# Side-chain swaps in a minibinder for Spiroplasma aldose 1-epimerase

Target, aldose 1-epimerase from Spiroplasma: MYILKNDNLEAQISKNPFELISLKKSGKEYVYQQDSTWKKSWPICFPITGKLINDQYQLADKTYHMTGHGFFRAITDWVVVTQTTDMLVVKYVATKTFYEQYPFTFKLEVTYQLVGTELINKVKITNLDSEPLPYNFGWHPAFICDDHLGKIIFDQPQTVTHIPGGSFLGTAMTTEIKNEIELDEYDFTTGQCYALLNQTTEQVLIVDPTRVVRLTTKGYPNVLIWKCQNDAKYICVEPWDGHQDDINYATTPFDQKPWINHLAPHVTKEYVLQVELKK

Starting minibinder: MKEKKKRKKRKLKNKIEFAAIKIIQLIEYVLKKMKKNGSDSKPAIKIALKQIIQMAERLEELWEEYQKLN

Predicted starting complex, target first:
Amino acid sequence: MYILKNDNLEAQISKNPFELISLKKSGKEYVYQQDSTWKKSWPICFPITGKLINDQYQLADKTYHMTGHGFFRAITDWVVVTQTTDMLVVKYVATKTFYEQYPFTFKLEVTYQLVGTELINKVKITNLDSEPLPYNFGWHPAFICDDHLGKIIFDQPQTVTHIPGGSFLGTAMTTEIKNEIELDEYDFTTGQCYALLNQTTEQVLIVDPTRVVRLTTKGYPNVLIWKCQNDAKYICVEPWDGHQDDINYATTPFDQKPWINHLAPHVTKEYVLQVELKK
Amino acid sequence: MKEKKKRKKRKLKNKIEFAAIKIIQLIEYVLKKMKKNGSDSKPAIKIALKQIIQMAERLEELWEEYQKLN
């Protein structure tokens, strides 16, 4: 267990799986404390966001298998680069462990840093191969939020898209343009979720009677909104650079799917998530 | 007590209507894909049919919950 502290915040990061599991302000918890309904708190999605059709993809003449959100959470051999009272930096250089599901060489660097009342979470992805790296990336944090009075407030109007159960795009249906989502007005059962696709917010607020969380969303094409069941007292608000597989591209090779990112050889891409605990 | 129950009934009714509309839209999607008969149509139809079944089962659950408040 890594413990980070400053004057305002305390964070706990588990070592296996490597994951932020607690973020407190003045002794008050803001991160979903895992119960039987969902056994994660703050997963990071790499090298895919969401599921692939049949849990597989094609690359050249080969079929590869990968379960939803990829293998980031399965990495166990992180190397500590920096550890202070308020900062943790860890590094992972790809080995043979995941080569059967993702035949690429890459490096990951993860930062957790407490600054004032903010958590700054970073991931750097470096392509160590001579070929472009096809990937997606996403944050999947779960925040404690009342199931009846909770809402997500957008800093400008957004189209909310309903994604029916099954976790794929292609049949996704738009709803209306909204300035906010009241959680109790939506149905999250049966794998249903809601997305801001091609979204334009710079930040959103996650609000209930006792908590206000500000989450930066600027620079992420999509934001997913999910929980496993309606009476769950948490909500995932998930900035993604990518989206789930699309049923209209079922036979398209992985590196040719329009939403898959390509990182040039030896280039580093940085993703930053800023989370402010305001109340 | 009557106001809390009235609000719960309204929210359930809205969810029922939303589910029904989505089932109709999914059926229309399936019919459109059947007409095209392209290489991606069969897996797309299979997935859409699974979504219809899941939404229909959910609609039945919502209806039963709504009826308990009558």
């Amino acid at each position: 267990m890594y413990i980070l502290k400053n004057d305002n915040l305390e964070a706990q990061i588990s070592k296996n799986p490597f994951e932020l599991i607690s973020l407190k302000k003045s002794g008050k918890e803001y991160v979903y404390q895992q119960d039987s309904t969902w056994k994660k708190s703050w997963p990071i999605c790499f090298p895919i966001t969401g599921k692939l059709i049949n849990d597989q993809y094609q690359l050249a003449d080969k079929t590869y298998h990968m379960t939803g959100h990829g293998f980031f959470r399965a990495i166990t051999d992180w190397v500590v680069v920096t550890q202070t009272t308020d900062m943790l930096v860890v590094k992972y250089v790809a080995t043979k462990t995941f080569y059967e599901q993702y035949p690429f060489t890459f490096k990951l660097e993860v930062t957790y840093q407490l600054v004032g009342t903010e958590l700054i979470n970073k991931v750097k992805i470096t392509n160590l191969d001579s070929e472009p790296l096809p990937y997606n990336f996403g944050w999947h944090p779960a925040f404690i939020c009342d199931d009846h009075l909770g809402k997500i407030i957008f800093d400008q109007p957004q189209t909310v898209t309903h994604i029916p159960g099954g976790s794929f795009l292609g049949t996704a249906m738009t709803t209306e343009i909204k300035n906010e989502i009241e959680l109790d007005e939506y149905d999250f059962t049966t794998g249903q979720c809601y997305a801001l696709l091609n979204q334009t917010t710079e930040q959103v607020l996650i609000v209930d009677p006792t908590r206000v969380v500000r989450l930066t969303t600027k620079g992420y094409p999509n934001v997913l909104i999910w929980k496993c069941q309606n009476d769950a007292k948490y909500i995932c608000v998930e900035p993604w650079d990518g989206h789930q597989d699309d049923i209209n591209y079922a036979t398209t090779p992985f590196d040719q799917k329009p939403w898959i990112n390509h990182l040039a050889p030896h280039v580093t891409k940085e993703y930053v998530l800023q989370v402010e605990l305001k109340k | 007590m009557k106001e809390k129950k009235k609000r719960k009934k309204r929210k359930l009714k809205n969810k029922i209507e939303f589910a029904a509309i989505k089932i109709i839209q999914l059926i229309e999607y399936v019919l459109k894909k059947m007409k095209k008969n392209g290489s991606d149509s069969k897996p797309a139809i299979k997935i859409a049919l699974k979504q219809i079944i899941q939404m229909a089962e959910r609609l039945e659950e919502l209806w039963e919950e709504y009826q308990k408040l009558n």

The binder lays two helices across a site made mostly of loops. Its first helix runs from the target's acidic Asp184 and Glu185, past His162 and Thr171, to Asn248. Its second returns from the target's Thr251, over Ile247 and Pro164, to Asp187.

All structures and binding outcomes here come from computer prediction, not measurement. Each mutant is built from, and compared with, the best design so far, called the reference. Swaps are always in the binder.

## Leucine in place of Ala44

Q: Would the Leu44 mutant outcompete the reference?

A: No, it would plausibly lose badly. Ala44, on the second helix, rests against target Ile247. With leucine, no reliable binding pose emerges, suggesting too little room for a bigger side chain.

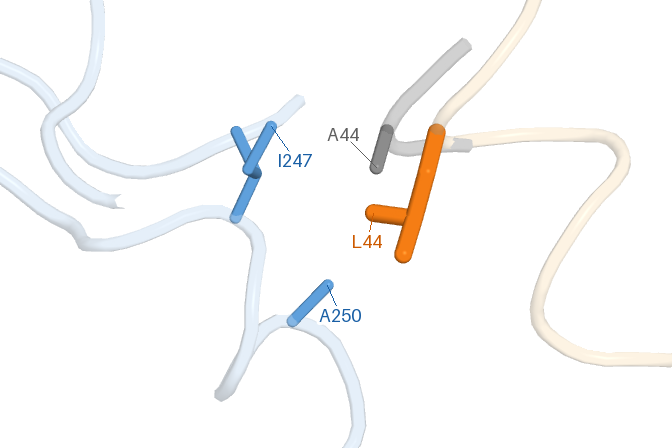
Leucine in place of Ala44 near target Ile247 and Ala250, with the old side chain gray, the new orange and target residues blue. The close-ups each come from a single predicted structure, whose polar contacts are dashed; the discussion ignores those that don't recur across predictions.

## Lysine in place of Tyr29, threonine in place of Asp40

Q: Which way do these swaps shift affinity?

A: Sharply downward, the prediction says. Tyr29 lies against target Thr171 and Ile247 and hydrogen-bonds to Asn248, while Asp40 hydrogen-bonds to target Thr251. The mutant's placement is uncertain, and either swap could be responsible.

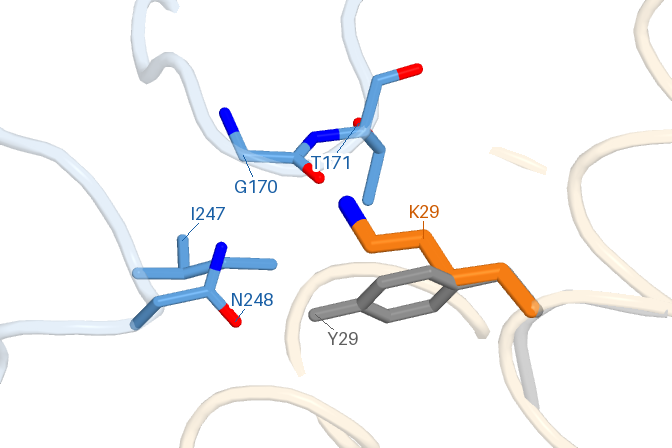
Lysine in place of Tyr29, overlaid on the earlier pose, near target Thr171, Ile247 and Asn248.

## Glutamine in place of Asn14 and of Arg58

Q: Would this mutant bind any differently?

A: Yes, far more weakly, as modelled. Asn14 only grazes target Glu185, but Arg58 forms a salt bridge with target Asp187 and a hydrogen bond with Thr189. No dependable pose remains. Losing that charge is the likelier cause, though it is not tested alone.

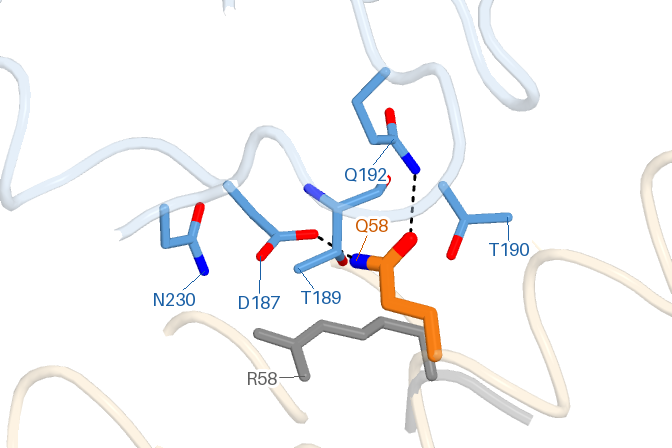
Glutamine in place of Arg58, near target Asp187, Thr189 and Thr190.

## Leucine in place of Asp40, tryptophan in place of Met55

Q: Should I expect this pair to boost binding?

A: No, expect a steep decline. Leucine cannot reproduce Asp40's hydrogen bonds to target Thr251, and tryptophan may be too bulky where Met55 meets target Gln192. The mutant has no trustworthy pose to distinguish these explanations.

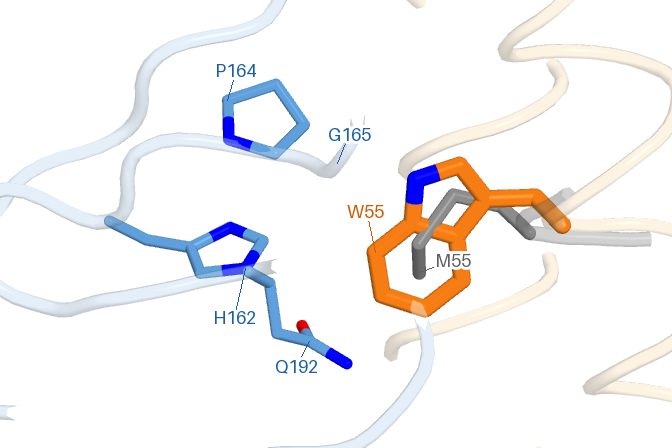
Tryptophan in place of Met55, near target His162, Pro164 and Gln192.

## Leucine in place of Lys15, arginine in place of Lys33

Q: Might you tell me whether these swaps make a weaker binder?

A: Yes, a much weaker one is predicted. Lys15 hydrogen-bonds to the backbone of target Asp184 and touches Tyr186; Lys33 hydrogen-bonds to target Asn248. The mutant cannot be placed with confidence, and the loss cannot be assigned to either swap.

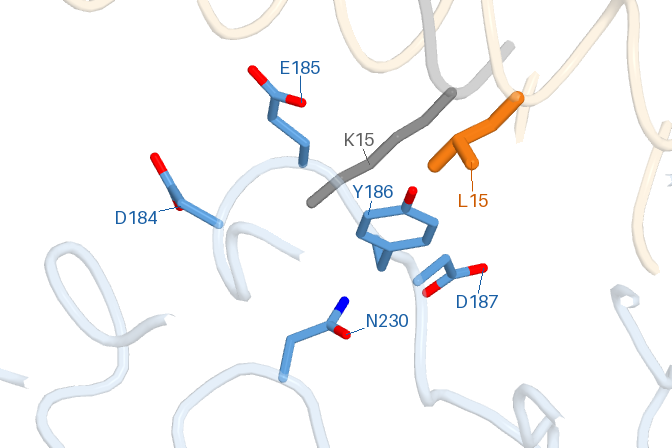
Leucine in place of Lys15, near target Asp184, Glu185 and Tyr186.

## Lysine in place of Tyr29

Q: Would a mutant with Lys29 alone outcompete the reference?

A: No, it would plausibly fall far behind. This swap is enough to leave the pose unresolved. Flexible lysine presumably cannot replace a ring that both covers target Thr171 and Ile247 and hydrogen-bonds to Asn248.

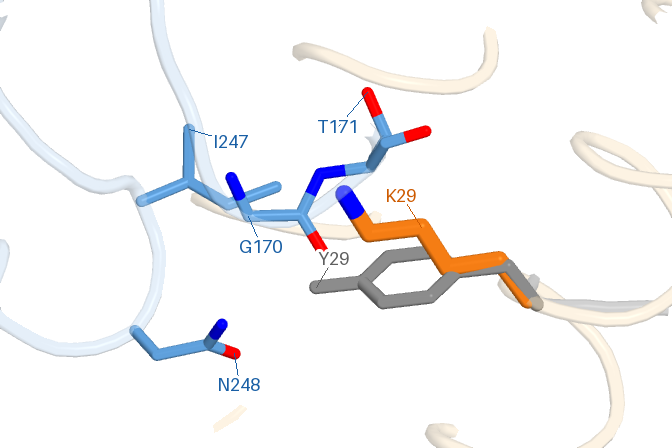
Lysine in place of Tyr29, laid onto the earlier pose, beside target Thr171, Ile247 and Asn248.

## Phenylalanine in place of Leu26, isoleucine in place of Ala44, valine in place of Arg58

Q: In which direction does this trio move affinity?

A: Affinity likely drops a long way. Side chains grow opposite target Thr171 and Ile247, and valine cannot form Arg58's salt bridge to target Asp187. With no credible pose, crowding and lost charge are both possible causes.

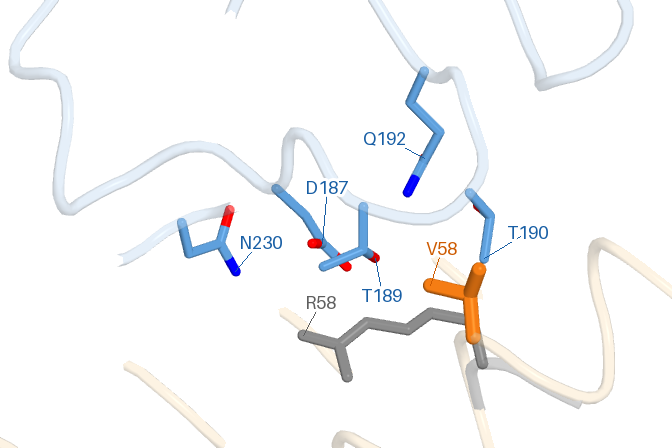
Valine in place of Arg58, overlaid on the earlier pose, near target Asp187 and Thr189.

## Phenylalanine in place of Lys15, methionine in place of Gln54

Q: Would this mutant bind differently from the reference?

A: Yes, more strongly, by prediction. Phe15 gives up lysine's backbone hydrogen bond but lies along target Glu185, Tyr186 and Asp187. Met54 packs against target Gly165, which glutamine only brushed. Broader packing may explain the gain, though neither swap is isolated. Both carry forward into the new reference.

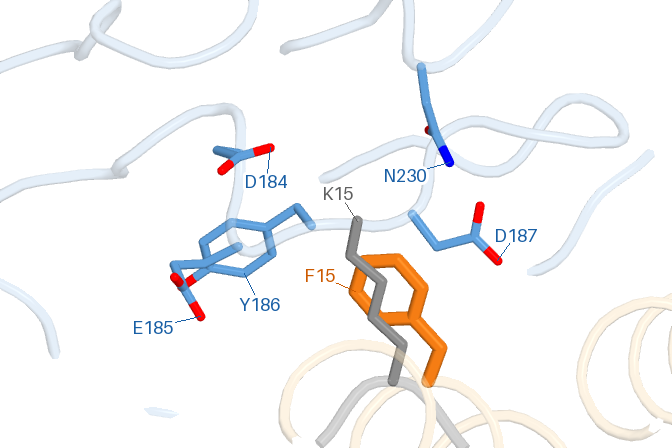
Phenylalanine in place of Lys15, beside target Glu185, Tyr186 and Asp187.

## Asparagine in place of Lys11

Q: Should I expect Asn11 to boost binding?

A: No, expect about the same. Lysine's salt bridge to target Asp184 becomes a hydrogen bond to that residue's backbone, plus contact with Glu185. Binder Arg7 also pairs with target Glu182. The exchanges seem to balance, and the reference stays.

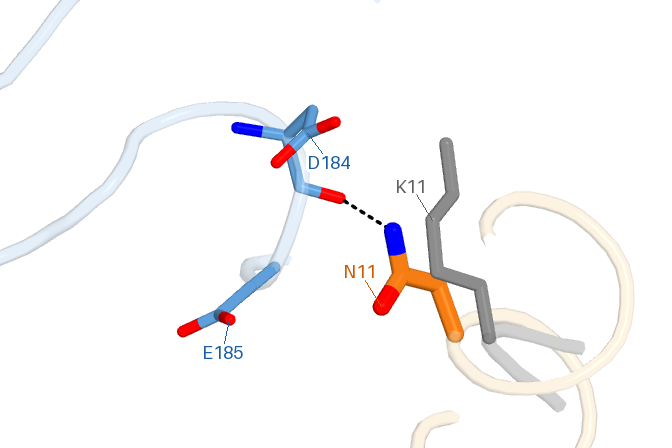
Asparagine in place of Lys11, beside target Asp184 and Glu185.

## Glutamine in place of Lys11, lysine in place of Leu26, glutamate in place of Ala44

Q: I wonder, do these swaps weaken the binder?

A: Yes, severely, in the prediction. Lys11's salt bridge to target Asp184 is removed, and charges replace the nonpolar groups facing target Thr171 and Ile247. No convincing pose is found. Glu44 is a suspect, since leucine alone was already costly there.

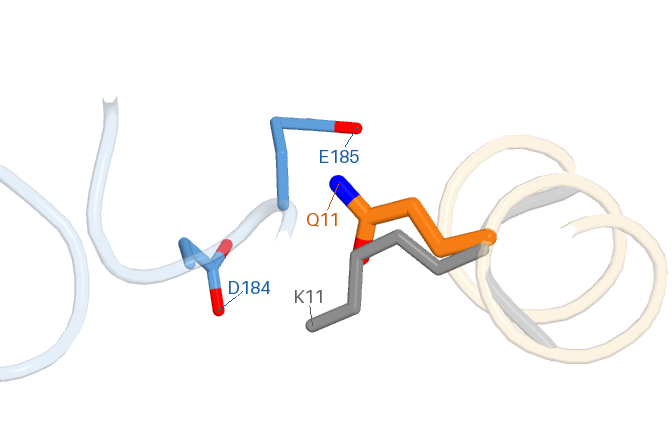
Glutamine in place of Lys11, laid onto the earlier pose, near target Asp184 and Glu185.

## Isoleucine in place of Pro43

Q: Would the Ile43 mutant outcompete the reference?

A: Plausibly not; they look evenly matched. Both side chains touch target Ala250, so either nonpolar shape seems to serve. New hydrogen bonds from binder Lys22 and Gln25 to target Thr174 bring no clear benefit, and proline stays.

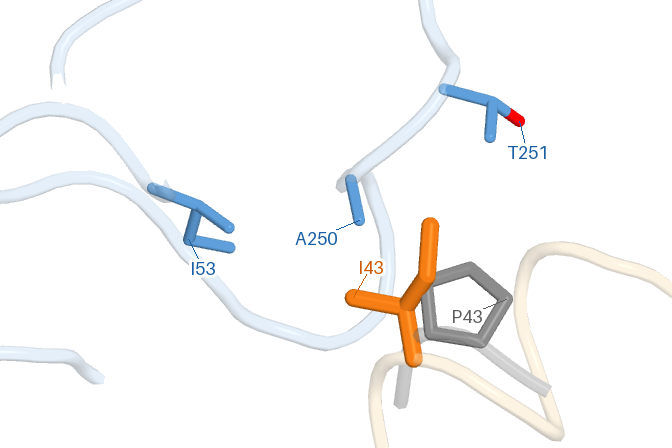
Isoleucine in place of Pro43, near target Ile53, Ala250 and Thr251.

## Lysine in place of Tyr29, glutamate in place of Ser39

Q: Which way does affinity go with this pair?

A: Likely downward. Lys29 still touches target Thr171 but loses Ile247 and the hydrogen bond to Asn248. Binder position 39, in a loop, makes no lasting contact either way, which points to the missing tyrosine.

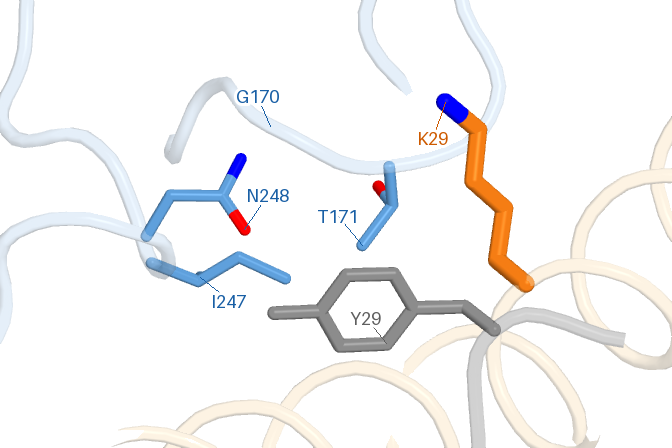
Lysine in place of Tyr29, near target Thr171, Ile247 and Asn248.

## Asparagine in place of Lys11, arginine in place of Asn14, alanine in place of Ile27

Q: Would these three swaps change binding?

A: Yes, it is predicted to strengthen. Where Asn14 had no steady partner, Arg14 forms a salt bridge with target Glu176 and hydrogen-bonds to Tyr186 and the Glu185 backbone. Asn11 again bonds to the target's Asp184 backbone, and position 27 stays out of contact. Since Asn11 alone changed little, arginine's reach into this acidic patch is the probable but unisolated cause. All three swaps join the reference.

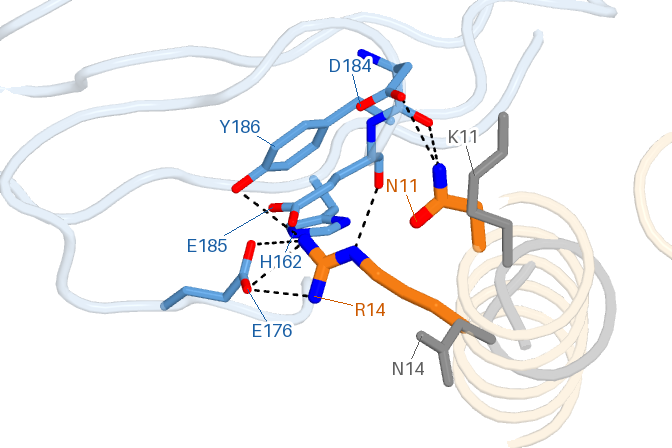
Asparagine in place of Lys11 and arginine in place of Asn14, near target Glu176, Asp184, Glu185 and Tyr186.

## Alanine in place of Leu26

Q: Should I expect a boost from Ala26?

A: Yes, a boost is likely. Leucine pressed on target Thr171, which alanine scarcely reaches. Binder Tyr29, Ile47 and Gln51 gain packing with target Gly170, Phe168 and Pro164 respectively, while backbone hydrogen bonds to target Gly165 and Thr251 disappear. The smaller side chain may let the helices settle better, though the contacts do not establish this. Ala26 is kept.

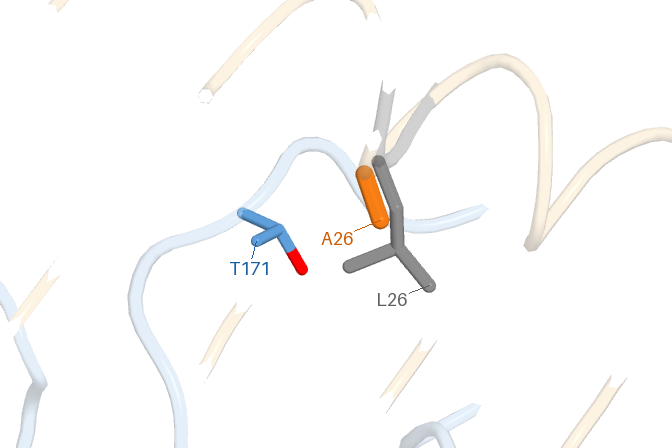
Alanine in place of Leu26, beside target Thr171.

## Lysine in place of Tyr29, methionine in place of Gln51

Q: Could you tell me whether this mutant is a weaker binder?

A: Yes, it is modelled as weaker. Lys29 bonds to the target's Gly170 backbone and touches Ile247, but loses Thr171 and Asn248. Met51 packs against target Pro164 and Thr171 without glutamine's hydrogen bond to the latter. Either swap could contribute, and neither is kept.

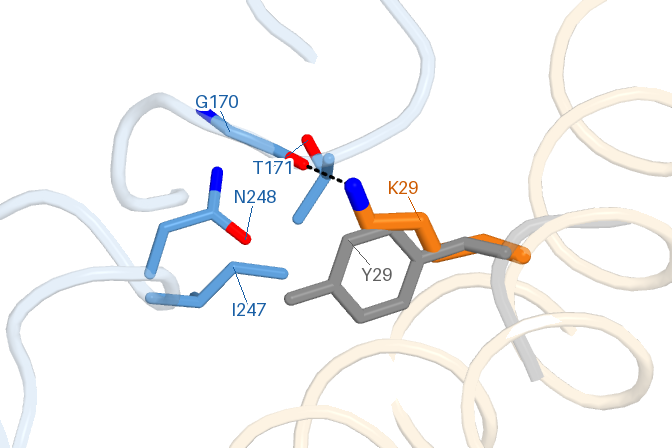
Lysine in place of Tyr29, near target Gly170, Thr171, Ile247 and Asn248.

## What the target wants

The best design carries Asn11, Arg14, Phe15, Ala26, Ala27 and Met54, and is predicted to bind far better than the start, with a confidently modelled interface.

Its sequence: MKEKKKRKKRNLKRFIEFAAIKIIQAAEYVLKKMKKNGSDSKPAIKIALKQIIMMAERLEELWEEYQKLN

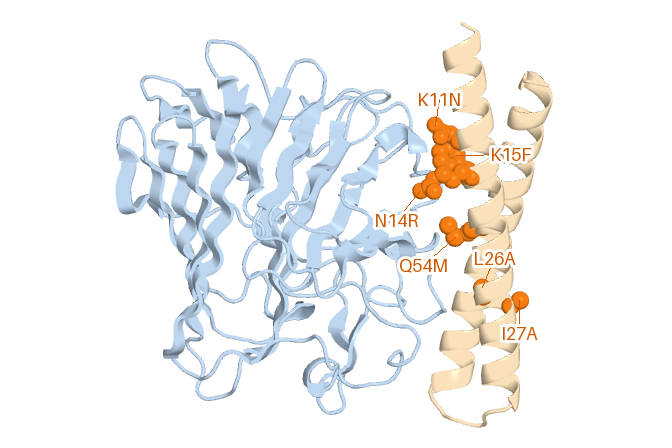
The final complex, with the target pale blue, the binder pale orange and changed side chains as orange spheres.

The predictions favor positive charge facing the target's acidic residues: binder Arg7 against Glu182, Asp184 and Glu185, Arg14 against Glu176, and Arg58 against Asp187. They also favor Phe15 along target Tyr186 together with Met54 over target Gly165.

Single swaps give the firmest guidance. The binder is best served by tyrosine at 29, spanning target Thr171, Ile247 and Asn248, and by small side chains at 26 and 44. Position 11 tolerates lysine or asparagine, and 43 proline or isoleucine.

The predictions argue against lysine at 29 and bulk at 44. Less certainly, because these changed only in combinations, they discourage removing Arg58 or the hydrogen bonds from binder Asp40 and Gln51 to target Thr251 and Thr171.